Substitutions in an antibody Fv modelled against a DUF2283 domain-containing protein

The starting design is an antibody Fv that sits against several strands and adjoining loops of the DUF2283 domain-containing protein from Faecalibaculum rodentium. All structures and binding changes described here come from a structure prediction model rather than from measurement.

Target sequence: MLSIKNPKIDYDSTYDVLYVRLNDSTNVYGDEEPDNLVFFRDLDTDEFVGITIMDYLHMLKTGDSRLSSVPANIDLSAINKSLNLRA

Starting design: VH: EVQLLESGPGLVKPSQTLSLTCTVSGGSVSRLEYDWSWIRQHPGKGLEWIGYIQPGRGTTYNPSLKSRVAMSVDTSKNQFSLTLSSVTAADTAVYYCARYIPLFRIFDIWGQGTLVTVSS VL: DIQMTQSPSSLSASVGDRVTIACRASQSISDYLNWYQQKPGKAPKLLIYAASTLQSGVPSRFSGSGSGTDFTLTISSVRPEDFATYFCQQSYTVPLTFGQGTKVDIK

A model of the two together, with the target as the first chain:
């Protein structure tokens, strides 16, 4: 459980990309693993900053196993509810 | 350290096509976390966003220029490019390439800019 | 398109002065507002994003505030290196748009 109460969430419905940001640090590097999931961490501290999920709604509807790689402190069920997204 | 550098002709005649290339060093144009953008600044005026290319997703252009503009990426040269057709004197500007981070919605790295003059 | 209007267009300040620049969006952009500094002959440099978040390496004398349509950049005590042109930029929706700029000159 992180002290961050509400992540900054952005969904691009044109390209089906979910952006979730937990931290305001822009001093970041990205690591894509698995494909379509980019994990952002602070370059100096390695603290998790955020995640970009490509083909998000498609993965949600197909039950894509890559979604299990999303860190537990990101509540995808709450995010889907707030964005009115359904599998 | 990622750096961006614009290159191309500084003088273009009216009705011709302006072509610019941005060379990326210290990073890769094919990284999915970044979008690659062109922004121009007219003499004595503000900044105008031309568009960005989103690797794996496509390209978005400013509607004011969309009929005349094209962008592309060359991953083998680690470059991205702009063409603007049918130029007039109104297209005279300093052209910047810039890196956009969609997660933060920022332009965090800019090239030094290149002046393009459209004159007969 | 979302029009961004800055005021004033220019101002003069002495070293040590408090400088305030306003930016207004033609419609709500939430907090998707960035501030850039541009010195003559140089590319813009990001100062503030998300209306109030300071970019890494930017001095704490810079601050931003606002939400919705009205935003402010403040320099609490101007230094010689702060004489530049400042631009706001909305990142709420495409096309991304910039304010016309505010030139801060030494008095």

Numbering is sequential along each chain. Antibody residues carry the label VH or VL, and unlabelled residues belong to the target.

CDR-H3 occupies the middle of the site. VH P102 and VH L103 lie on the strands around Y19, VH F104 reaches the loop from D24 to T26, and VH R105 forms a salt bridge with D10. CDR-H1 covers E32, V38, F40 and M54, with VH R31 hydrogen bonding to the G30 backbone, while VH R57 in CDR-H2 rests against Y15 and V17. The light chain meets K8 through VL D31 and VL Y32, and the D24 to T26 loop through VL Y49, VL T53 and VL Q55. Each mutant is built on and compared with the reference, the best design so far, which is initially this one.

VH F104L is predicted to be deleterious. The phenylalanine in CDR-H3 touches R21, D24, S25, T26, V28 and V49, spanning strand and loop residues. With leucine the Fv cannot be placed reliably, so the new contacts are unknown, but a smaller, nonplanar side chain plausibly covers this broad patch less well.

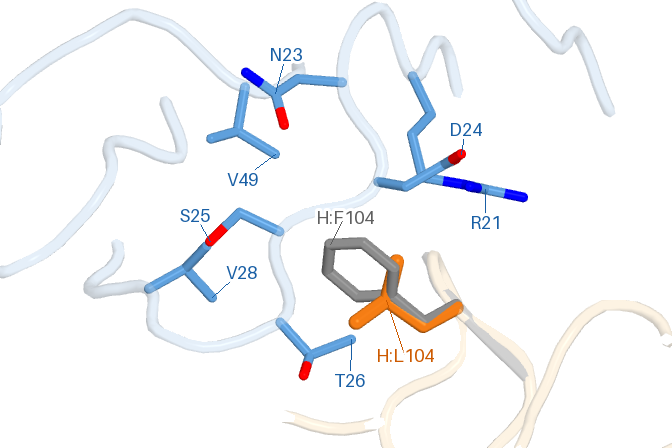
VH F104L laid onto the reference pose, with the old side chain in gray, the new one in orange, and target residues including R21, D24, T26 and V49 in blue. These views use one predicted model apiece and draw its polar contacts as dashes; the discussion ignores those that don't recur across predictions.

With VL Q55Y, predicted binding is weaker. This CDR-L2 glutamine hydrogen bonds to T26, and the mutant yields no dependable model of the complex. Tyrosine can also hydrogen bond, but its hydroxyl sits at the end of a rigid ring and may be unable to take the place of the amide.

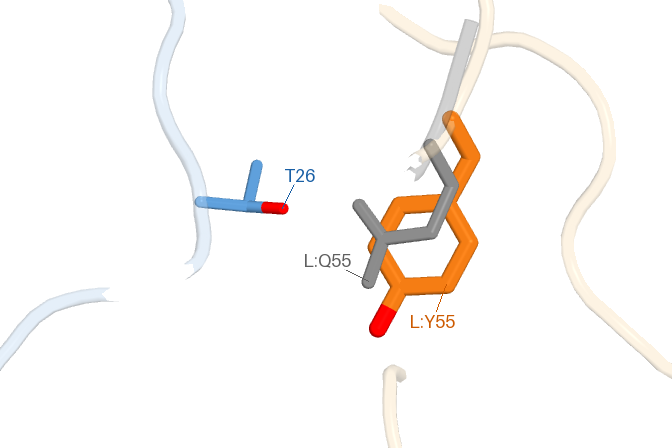
VL Q55Y beside target T26.

VH F104V weakens predicted binding. The ring that lay between R21, T26 and V49 is removed, and the position of the antibody becomes uncertain. Valine and leucine are both hydrophobic, so the two results suggest that this site needs reach or a flat aromatic face as well as nonpolar character.

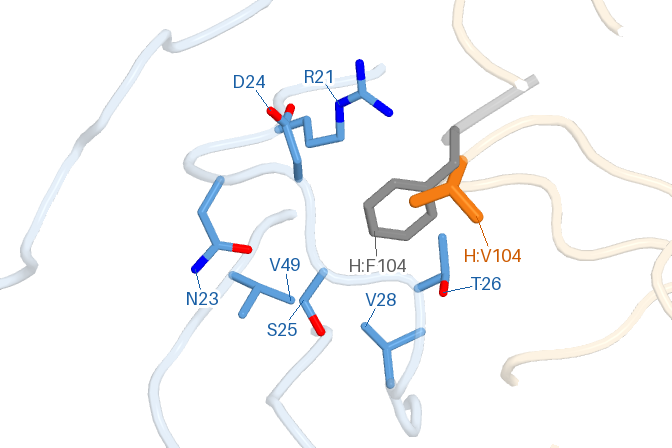
VH F104V with target R21, N23 to T26, V28 and V49.

The double mutant VH L103Y/VL A50K is predicted to bind more weakly. In the reference, VH L103 nestles among Y19, R21, F40 and G50 and makes a backbone hydrogen bond to R21, whereas VL A50 in CDR-L2 has no consistent contact. No trustworthy arrangement emerges for the mutant. Tyrosine may crowd the leucine site, although its effect cannot be separated from that of the added lysine.

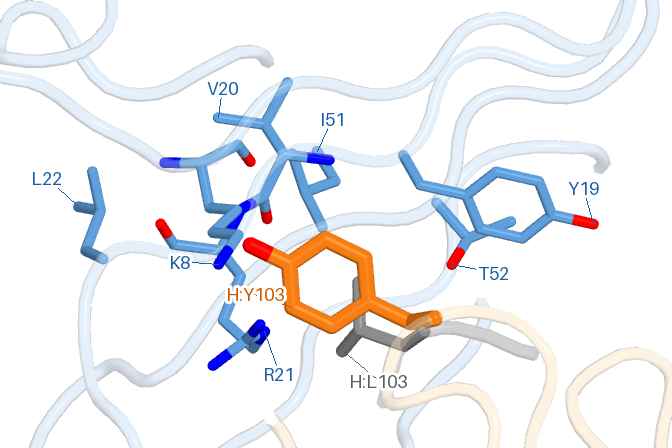
VH L103Y laid onto the reference pose, near target residues including Y19, R21, I51 and T52.

VL T93D is predicted to be neutral. Neither threonine nor aspartate at this CDR-L3 position keeps contact with the target, so the new negative charge appears to have no partner there. The substitution is not retained.

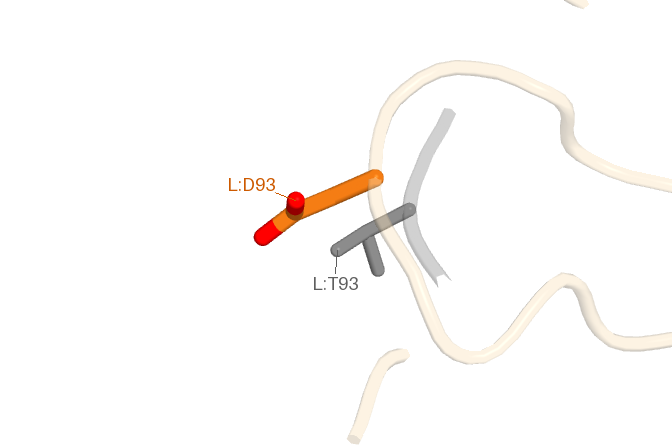
VL T93D, with no target residue close enough to be drawn.

For VH L32V/L103W/R105K, predicted binding is weaker. The substitutions shorten the CDR-H1 side chain lying on E32 and M54, enlarge the one between Y19 and F40, and alter the salt bridge partner of D10. The resulting complex is too uncertain for its contacts to be read. The bulk of tryptophan is a plausible cause, but none of the substitutions is isolated here.

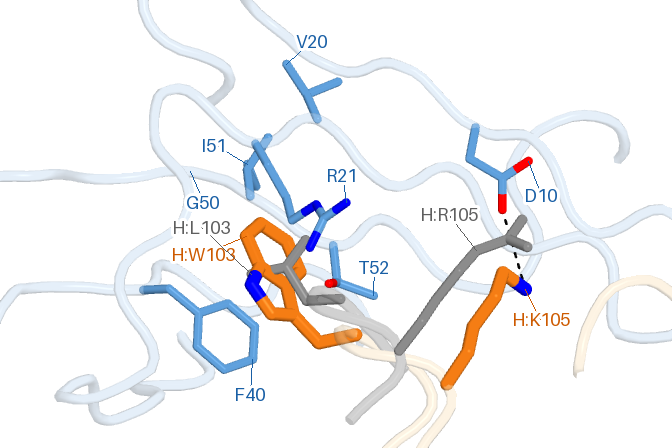
VH L103W/R105K with target residues including D10, R21, F40 and G50.

VH Y34R/VH L103P/VL Y49V is predicted to be deleterious, and the model settles on no clear binding mode. In the reference, VH Y34 in CDR-H1 only grazes V28, while the framework residue VL Y49 lies along D24 and T26 and hydrogen bonds to the D24 backbone. A valine side chain cannot make that bond. Proline at VH 103 lacks an amide hydrogen and constrains the loop, which could disturb the backbone bond to R21. Any of the three changes may contribute.

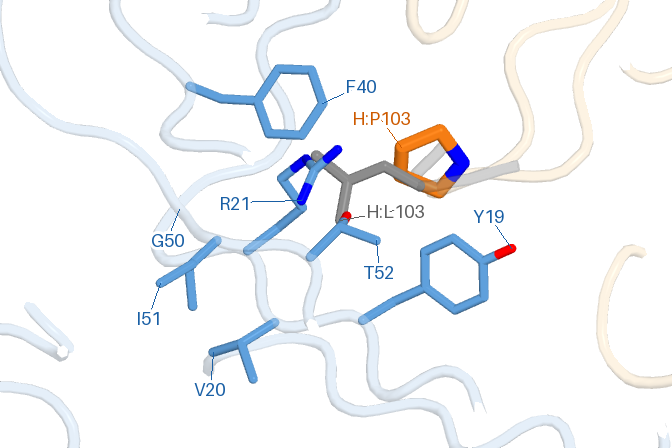
VH L103P among target residues including Y19, R21, F40 and G50.

VH L103Q on its own gives weaker predicted binding. Glutamine is close to leucine in size but brings a polar amide to a position flanked by the rings of Y19 and F40. Although the mutant has no reliable pose, the result suggests that this site prefers a nonpolar side chain.

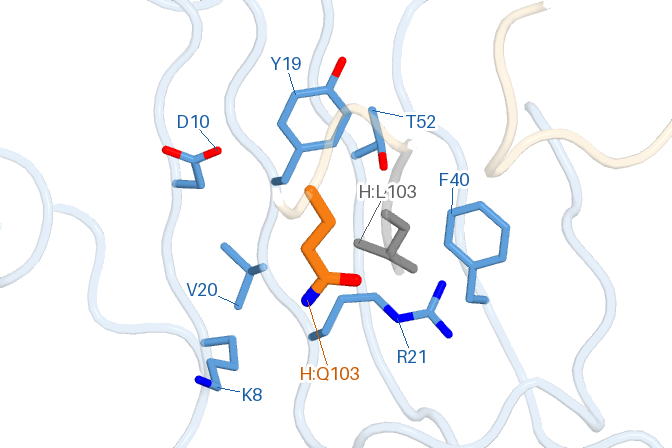
VH L103Q with target residues including D10, Y19, R21 and F40.

Predicted binding is weaker with VH I106Y. The isoleucine in CDR-H3 leans on T26, which VH F104, VL Y49 and VL Q55 also contact. The mutant's placement is doubtful, so a lack of room for a large ring in this shared space remains only an inference.

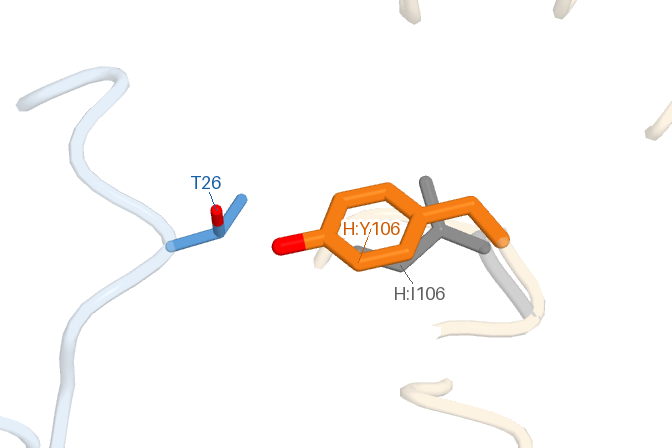
VH I106Y laid onto the reference pose beside target T26.

VH L103H is predicted to be deleterious. A polar ring replaces the aliphatic side chain against Y19 and F40, and no well-defined complex results. Together with the glutamine mutant, this points to a hydrophobic site suited to the shape of leucine. The combined mutants carrying tyrosine, tryptophan or proline are consistent with that reading.

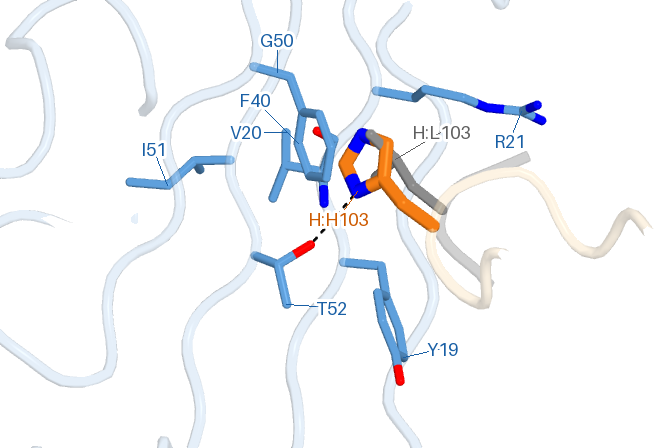
VH L103H with target residues including Y19, R21, F40 and G50.

VH Y34F is predicted to be beneficial and becomes the reference. The tyrosine makes only glancing contact with V28, and the phenylalanine has no persistent contact, so the interface contacts do not explain the gain. Removing the hydroxyl while keeping the ring may act indirectly, through the packing of the antibody's own loops.

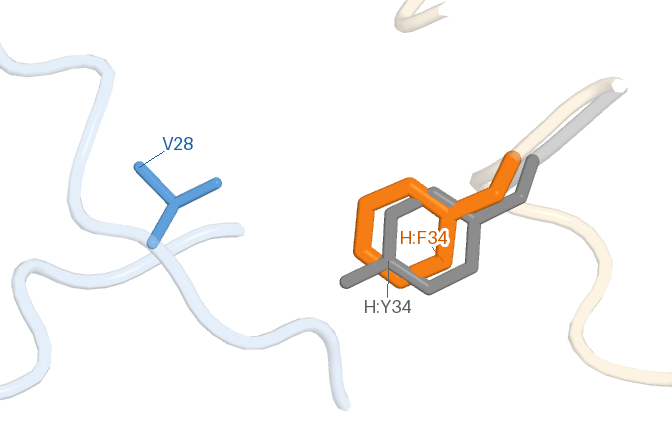
VH Y34F near target V28.

VH G56R/VH Y100R/VL T53S leaves predicted binding essentially unchanged. The new VH R56 in CDR-H2 forms a salt bridge with E32, hydrogen bonds to N36 and lies against M54. Elsewhere, VH L32 gains contact with V38 and VH T59 makes a backbone hydrogen bond to Y15. The smaller serine at VL 53 retains only marginal contact with D24, and VH 100 in CDR-H3 has no steady partner before or after. The added interactions may be offset by the looser fit at D24 or by the cost of ordering an arginine. None of these substitutions is carried forward from this mutant.

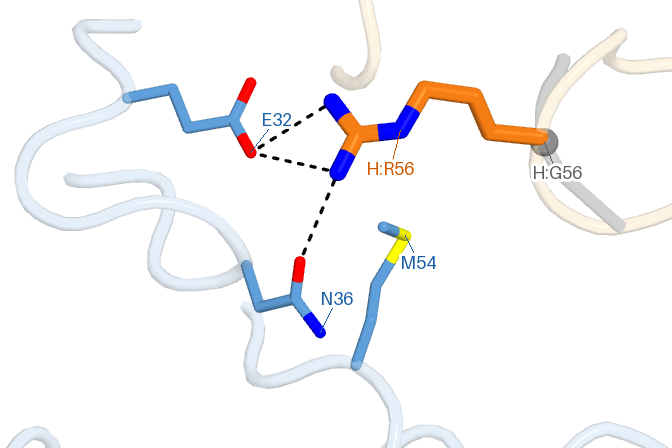
VH G56R with target E32, N36 and M54.

With VH I101F/VL S91D, predicted binding is much stronger, and both substitutions join VH Y34F in the reference. Isoleucine at this CDR-H3 position merely brushes T26, whereas phenylalanine settles against V28 and F40, hydrophobic strand residues well suited to an aromatic ring. VL 91 in CDR-L3 makes no lasting contact as either serine or aspartate. The surrounding interface also adjusts: VH R57 meets M54, VH T59 gains a backbone hydrogen bond to Y15, and VH F104 loses contact with D24 and V49. The new ring offers the most direct explanation, but an indirect contribution from the aspartate cannot be excluded.

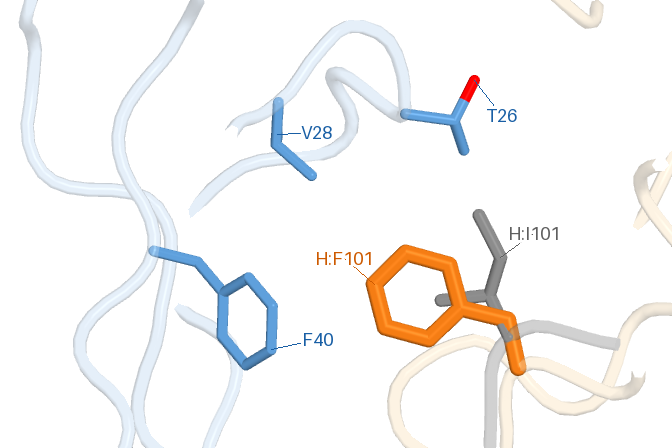
VH I101F with target T26, V28 and F40.

VH Q54L/Y100R/R105K strengthens predicted binding, and all three substitutions enter the reference. At VH 54 in CDR-H2, leucine rests on Y15 as glutamine did, but offers the ring a wholly nonpolar surface. VH K105 still touches D10, without the salt bridge that arginine made, and VH 100 again lacks a consistent contact. VH R57 exchanges its packing against Y15 for a salt bridge with D55, while VH T60 gains hydrogen bonding to Y15, partly through the backbone. A better fit of CDR-H2 around Y15 may underlie the gain, although no single substitution can be credited.

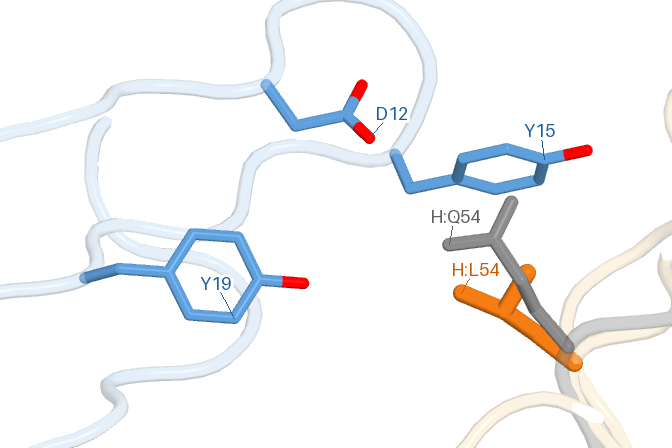
VH Q54L with target D12, Y15 and Y19.

In this background, VH F104L is predicted to be strongly deleterious and is not retained. The reference phenylalanine contacts R21, D24, S25 and T26, and leucine keeps R21, D24 and T26 but loses S25. That difference seems small for so large an effect. As with the earlier leucine and valine mutants, the broad face of the ring probably matters, perhaps in its fit against R21 and the loop.

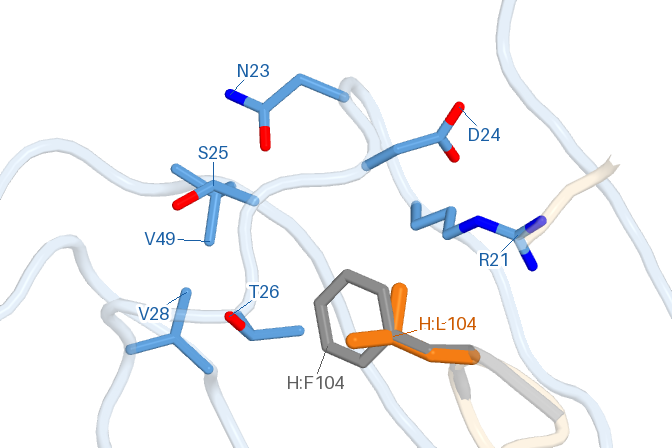
VH F104L with target R21, N23 to T26, V28 and V49.

The best design overall carries VH Y34F/Q54L/Y100R/I101F/R105K and VL S91D. Its predicted binding is much stronger than that of the starting design, and its interface is modelled with confidence.

Final design: VH: EVQLLESGPGLVKPSQTLSLTCTVSGGSVSRLEFDWSWIRQHPGKGLEWIGYILPGRGTTYNPSLKSRVAMSVDTSKNQFSLTLSSVTAADTAVYYCARRFPLFKIFDIWGQGTLVTVSS VL: DIQMTQSPSSLSASVGDRVTIACRASQSISDYLNWYQQKPGKAPKLLIYAASTLQSGVPSRFSGSGSGTDFTLTISSVRPEDFATYFCQQDYTVPLTFGQGTKVDIK

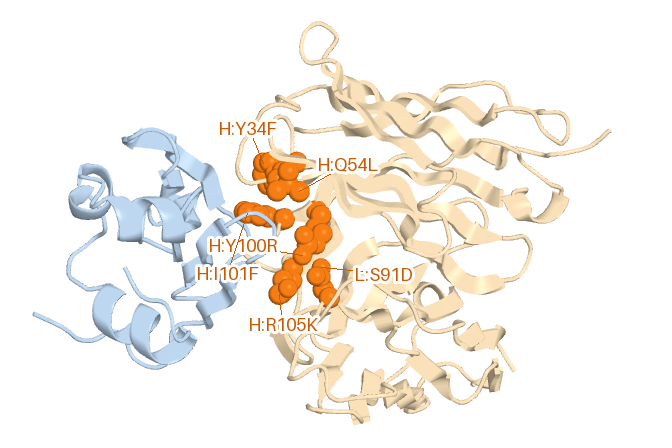
The whole final complex, with the target in pale blue, the antibody in pale orange, and side chains that differ from the start as orange spheres.

Against this target, the predictions favor a hydrophobic CDR-H3 with closely matched shapes: leucine at VH 103 among Y19, R21 and F40, and phenylalanine at VH 104 against R21 and the D24 to T26 loop. Phenylalanine at VH 101 over V28 and F40 and leucine at VH 54 against Y15 also belong to favored designs, though each was tested only in combination. Phenylalanine is preferred to tyrosine at VH 34, for reasons the contacts do not reveal.

Around this core, the favored design supplies polar partners: glutamine at VL 55 for T26, tyrosine at VL 49 for the D24 backbone, aspartate at VL 31 for K8, arginine at VH 57 for D55, a basic residue at VH 105 near D10, and CDR-H2 hydrogen bonds to Y15. The predictions argue against smaller aliphatic residues at VH 104, polar residues at VH 103 (and, less certainly, large rings or proline there), and tyrosine at VH 106 or VL 55 beside T26. Additional polar contacts, such as those to E32 and N36, do not guarantee stronger predicted binding.